Editing a minibinder against a HemN C-terminal domain-containing protein

The target is a bacterial HemN C-terminal domain-containing protein, or possibly one domain of it: MIDENSAAAGIQRSLRQCISHMAALLYRHGHVLETVTVPHRGLDRGAIQHLSQASNDWATCQQVLERSEAASYNESGRFVLTALGRELLFDMFGSGAADCA

The starting minibinder has 76 residues: SLPDKADLFIMFAGGRVKNKEEFVKGFIEYSRRYLADRGVSEDDPDYRRTKAMAAIEFAEENGVEVSENQKEFLLQ

Structure prediction before any mutation:
């Protein structure tokens, strides 16, 4: 039987992997991390489509981020990290991640 | 190839230092020597962990605090 703490720990590990993989893919494809950490910016549909084509794992990571509420679409319809997603990113890589670019 | 955890950590830690470009370039040289001194090539199964150890040491030597949670994540 899976207790609540074990399930939550498993979700967090999956989130950390997806955040790390997202950061690596953004970097490789020429996106500054501010594109997803500044709430009013965001990845547009063309960028998402390109990332999906460049990596078989993008769609899975995106789905995990969205279902965990670590990422969402902003008012302009662009993909960004939420406050939770940014907090996880900063916990993993330090607060300087918001200033990288 | 994709940047690994250590690369991302150093790039992001650069936000806490005076000269980000010098910090990142310094790590590239530091890690190359660190790995060479230990005989760890890119194909070695210990490559990523050894590079992560170099990143932690380099960051601390340059005044960047590395939390226990970050060390745990990096050394996985």
């Amino acid at each position: 039987m899976i207790d609540e703490n074990s399930a939550a720990a498993g979700i967090q590990r999956s989130l950390r992997q997806c955040i790390s993989h997202m950061a690596a893919l953004l970097y490789r494809h020429g996106h500054v991390l501010e594109t997803v950490t500044v709430p009013h910016r965001g990845l547009d549909r063309g960028a998402i489509q390109h990332l999906s084509q460049a990596s078989n794992d993008w769609a899975t990571c995106q789905q995990v981020l969205e279902r965990s509420e670590a990422a969402s679409y902003n008012e302009s319809g662009r993909f960004v990290l939420t406050a939770l997603g940014r907090e996880l990113l900063f916990d993993m890589f330090g607060s300087g991640a918001a200033d990288c670019a | 190839s994709l940047p690994d955890k250590a690369d991302l950590f150093i790039m992001f830690a650069g936000g806490r230092v005076k000269n980000k470009e010098e910090f990142v370039k310094g790590f590239i040289e530091y890690s190359r020597r660190y790995l060479a001194d230990r005989g760890v090539s890119e194909d070695d199964p210990d490559y990523r962990r050894t590079k992560a150890m170099a990143a932690i040491e380099f960051a601390e030597e340059n005044g960047v605090e590395v939390s226990e949670n970050q060390k745990e994540f990096l050394l996985q």

The site is mostly helical, with a hydrophobic surface that includes target A23, A24, Y27, L33, M92 and F93. The binder meets it with L2 and P3 in its opening loop, L8, F9, M11 and F12 in helix 1, and F73 in helix 4. Each variant is compared with the parent sequence, the best design so far. All structures and outcomes here are computed predictions, untested by experiment.

1. L8F and K20Y add aromatic rings to helices 1 and 2. Binder L8 rests against target A23, A24 and F93, while K20 grazes target C100 and A101. The pair is classed as affinity-reducing in the prediction. No reliable binding arrangement emerges, and this variant alone cannot separate the edits.

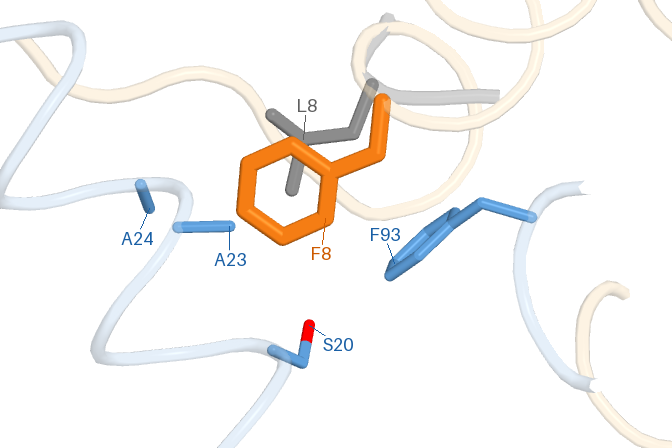
L8F overlaid on the parent's pose, with the old side chain gray, the new one orange, and target S20, A23, A24 and F93 blue. Each close-up shows one of several predicted models, with close polar atoms joined by dashes; the text goes by what most predictions agree on, which may be fewer bonds.

2. M11D replaces the helix 1 methionine lying against target Y27. It is worth a look because it impairs predicted binding. The binder's placement becomes uncertain, probably because a short, charged aspartate covers an aromatic ring poorly.

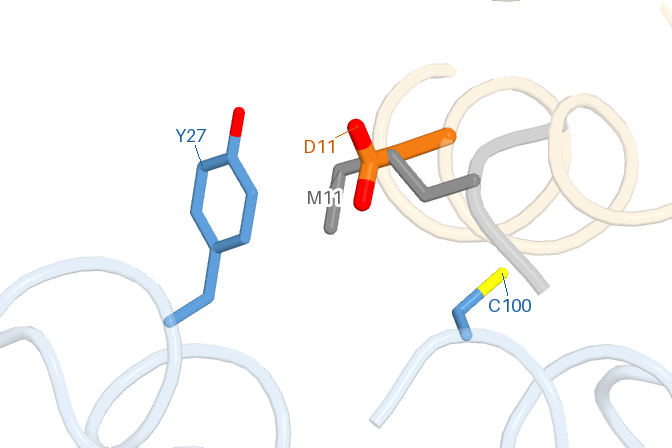
M11D beside target Y27 and C100.

3. L8F alone changes the leucine touching target A23, A24 and F93. It is strongly unfavorable for predicted binding. No dependable complex forms, suggesting that a rigid ring fits badly against the alanine-bearing target helix. L8F evidently does harm without K20Y.

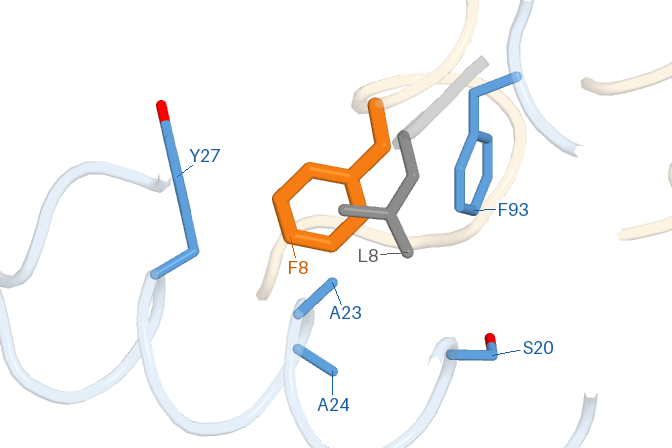
L8F among target A23, A24, Y27 and F93.

4. L8F now comes with F12Y. Binder L8 meets target A23, A24 and F93, and F12, a helical turn along, meets target L33, F93, A97 and C100. I'd call the pair a heavy loser for predicted binding. Its contacts are unresolved. Burying a hydroxyl may be costly, but L8F already causes a large loss by itself.

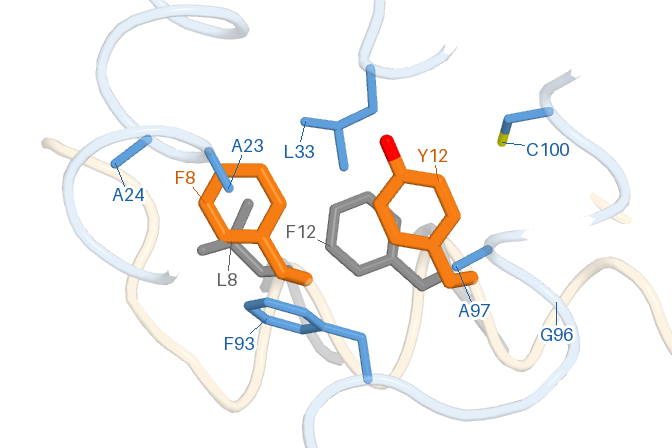
L8F and F12Y with target A23, A24, L33, F93, A97 and C100.

5. F9D and F73H replace two binder rings that touch target F93, with F73 also reaching target R16 and M92. With these edits, predicted affinity falls sharply. The model cannot place the binder with confidence. Lost hydrophobic cover around target F93 is a likely cause, though neither edit can be singled out.

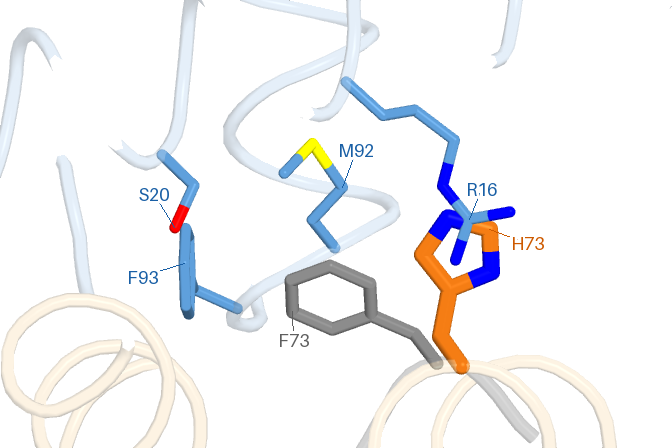
F73H overlaid on the parent's pose, near target R16, M92 and F93.

6. L8W puts tryptophan where leucine meets target A23, A24 and F93. When it is modeled, the complex is greatly destabilized. No clear docking position remains, consistent with too little room for a large ring.

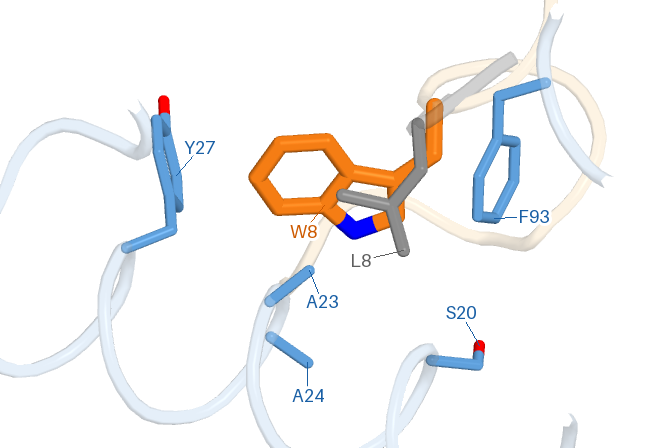
L8W among target A23, A24, Y27 and F93.

7. G15E adds a side chain in helix 1, where glycine only brushes target G96. Its predicted classification is affinity-enhancing. E15 lies against target G96, D99 and C100, while neighboring binder R16 gains a hydrogen bond to target S95 and a salt bridge with target D99. Glutamate may steady the helix and add contact surface, helping position the arginine. G15E joins the parent sequence.

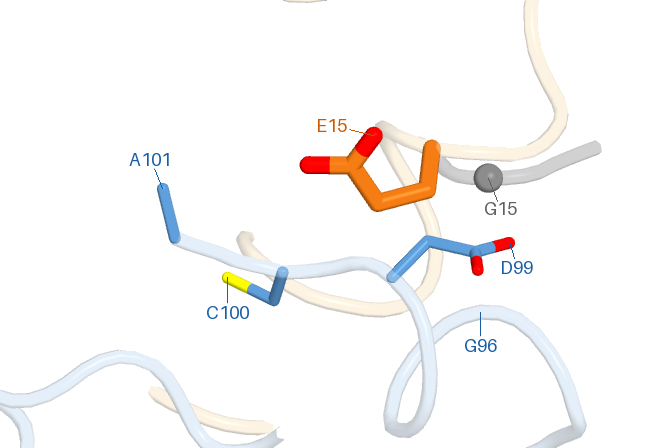
G15E beside target G96, D99, C100 and A101.

8. Q70N shortens a helix 4 glutamine that leans on target M92. The edit deserves attention because it severely impairs predicted binding. There is no trustworthy arrangement to inspect, but asparagine keeps the amide, so reach may be what matters.

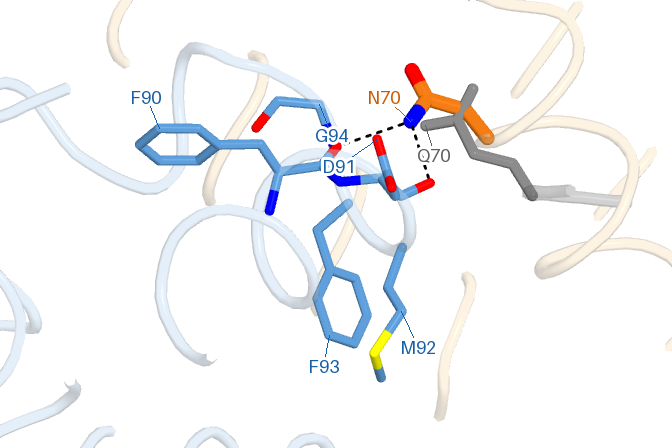
Q70N near target D91, M92, F93 and G94.

9. L2Y and L8R replace the loop leucine touching target A24, L25 and R28 and the helix leucine touching target A23, A24 and F93. Together they are highly unfavorable for modeled binding. The binder finds no convincing position. Charge in a hydrophobic patch is a plausible cause, although the tyrosine could contribute.

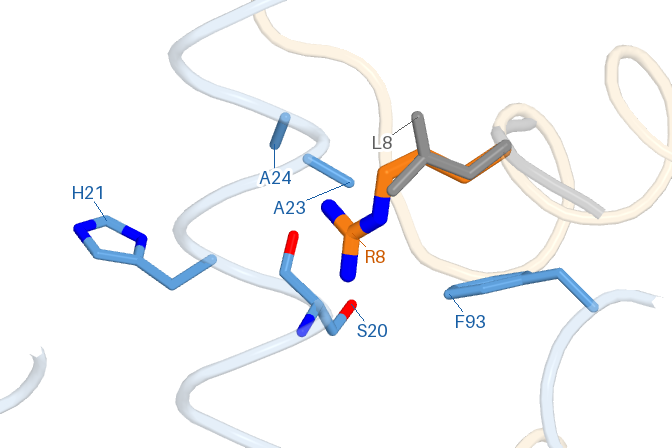
L8R overlaid on the parent's pose, near target A23, A24 and F93.

10. P3E changes the loop proline resting on target A24 and Y27. I'd call it a loser by a wide margin for predicted binding. The bound geometry becomes uncertain. Proline probably supplies both a nonpolar surface and a backbone restraint that glutamate cannot match.

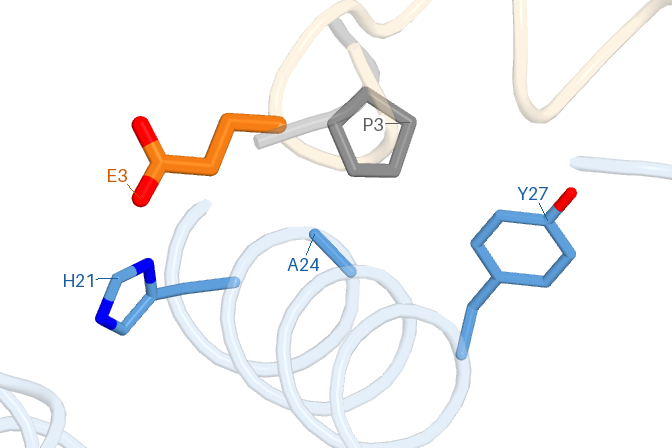
P3E overlaid on the parent's pose, near target H21, A24 and Y27.

11. K5Q removes a helix 1 charge that skims target S20 and F93. With K5Q, predicted affinity falls. Glutamine keeps those faint contacts, yet binder R16 loses its hydrogen bond to the target S95 backbone and its salt bridge with target D99. The local contacts don't explain this distant change.

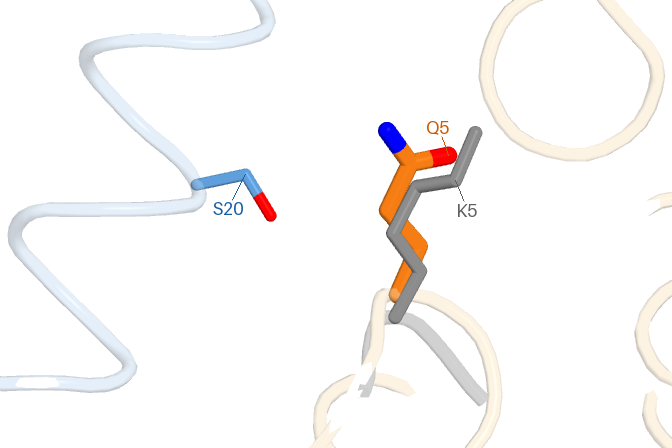
K5Q beside target S20.

12. F12L trims the binder side chain nestled among target L33, F93, A97 and C100. The modeled complex is strongly destabilized, with no well-defined placement. Leucine is still hydrophobic, so the size and flat shape of phenylalanine probably matter for spanning this patch.

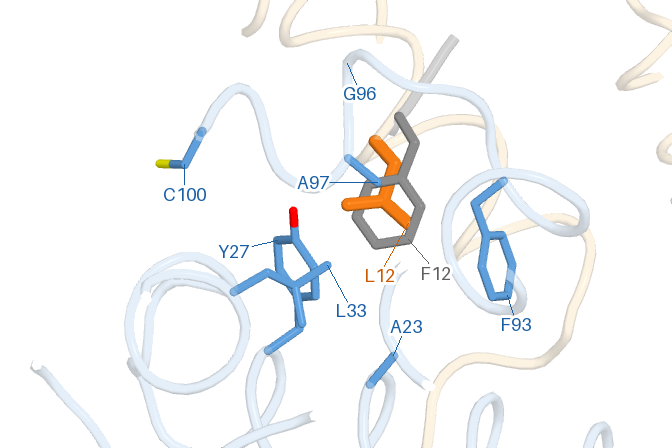
F12L among target L33, F93, A97 and C100.

13. F12Y and F73E alter the binder ring touching target L33, F93, A97 and C100 and the one touching target R16, S20, M92 and F93. The prediction classes this variant as strongly affinity-reducing. Its contacts cannot be read reliably. Both edits bring polarity to largely nonpolar surfaces, and either could be responsible.

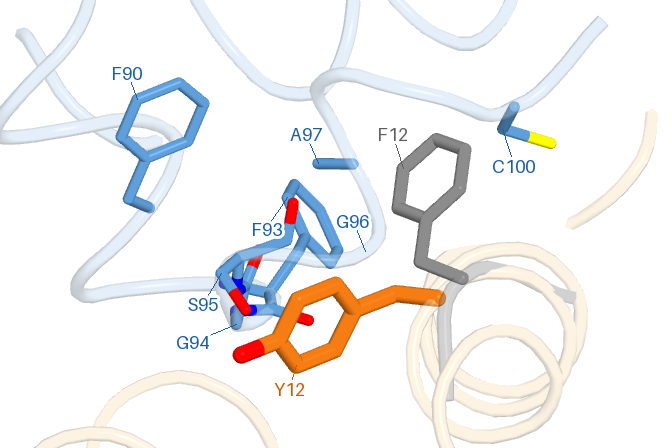
F12Y overlaid on the parent's pose, near target F93, G96, A97 and C100.

14. M11I and V24I introduce two isoleucines. Binder M11 lies against target Y27, while V24 in helix 2 has no lasting target contact. The pair merits a look because it greatly improves predicted binding. I11 stays on target Y27, I24 still makes no steady contact, and binder F12 now also reaches target A23. A less flexible contact at 11 or better internal packing at 24 could explain the gain, but neither is isolated. Both edits enter the parent sequence.

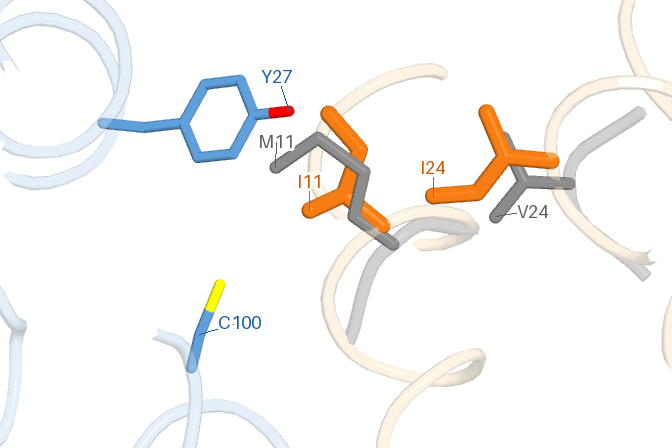
M11I and V24I, shown with target Y27 and C100.

15. L8M puts an unbranched side chain where leucine contacts target A23, A24 and F93. It is unfavorable for predicted binding. Methionine keeps those partners and adds target Y27, so the contacts alone don't explain the loss. Leucine's compact, branched shape may simply fit better.

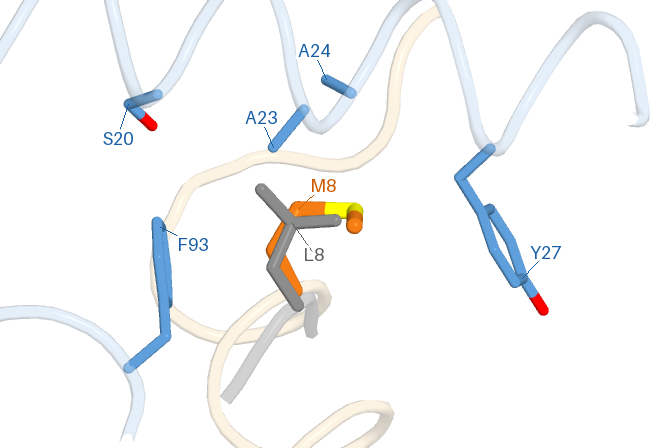
L8M among target A23, A24, Y27 and F93.

16. Q70N and F73T both change helix 4. In the current parent sequence, Q70 only brushes target D91 through G94, while F73 rests on target R16, M92 and F93. I'd call this pair a loser for predicted binding. N70 hydrogen-bonds to the target backbone at D91 and M92, and T73 does so at M92 while touching target M92 and F93. Binder K5 and F9 also settle against target F93. However, binder F12 loses its packing with target C100, E15 with target D99, and binder R16 loses its bond to the target S95 backbone. These helix 1 losses may outweigh the gains.

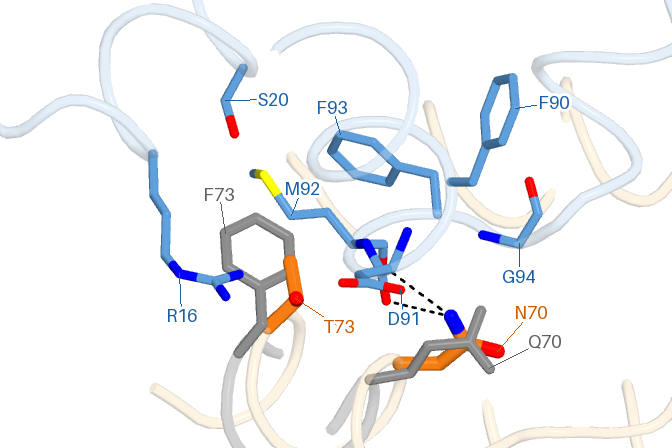
Q70N and F73T with target R16, D91, M92 and F93.

17. Q70N alone shortens the same glutamine, which lightly touches target D91 through G94. With this edit, predicted affinity falls steeply. N70 keeps those light contacts and binder F9 gains packing on target F93, but binder E15 loses its packing with target G96 and D99, and binder R16 loses its bond to the target S95 backbone. The shorter side chain may shift how the binder sits, a cost that F73T seems to soften in the previous variant.

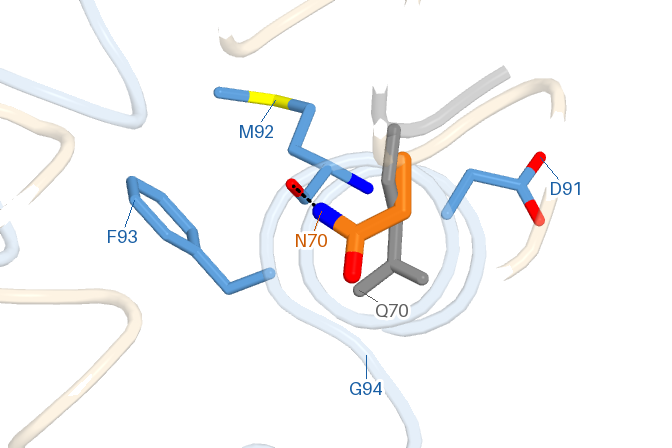
Q70N beside target D91, M92, F93 and G94.

The best design carries G15E, M11I and V24I, and is predicted to bind far better than the start, with a confidently modeled interface: SLPDKADLFIIFAGERVKNKEEFIKGFIEYSRRYLADRGVSEDDPDYRRTKAMAAIEFAEENGVEVSENQKEFLLQ

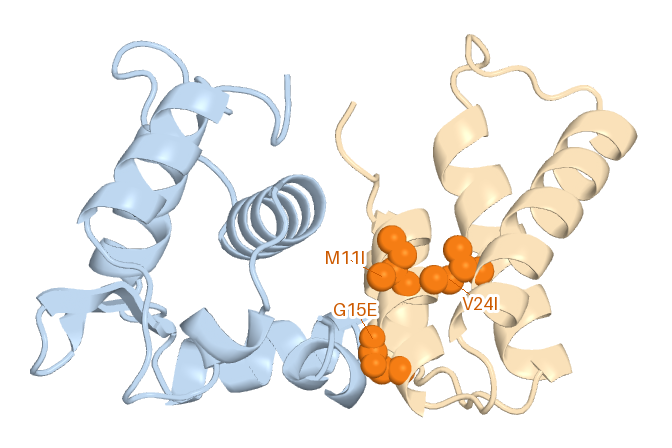
The final complex, with the target pale blue, the binder pale orange, and side chains that differ from the start as orange spheres.

The predictions favor a closely fitted hydrophobic center. Binder position 8 suits leucine against target A23, A24 and F93, with aromatic rings doing much worse and methionine also falling short. Position 12 favors phenylalanine over leucine, and position 11 favors a nonpolar side chain against target Y27, with isoleucine doing best in company with I24. Binder L2, P3 and F73 complete this surface, although L2 and F73 are only ever changed alongside other residues.

At the polar edge, the predictions favor glutamate at binder position 15, with binder R16 engaging target S95 and D99. They also favor keeping binder K5 and Q70, despite their light contacts. What they count against is extra bulk at position 8, charge on the hydrophobic face, and edits that gain contacts elsewhere while loosening those of binder E15 and R16.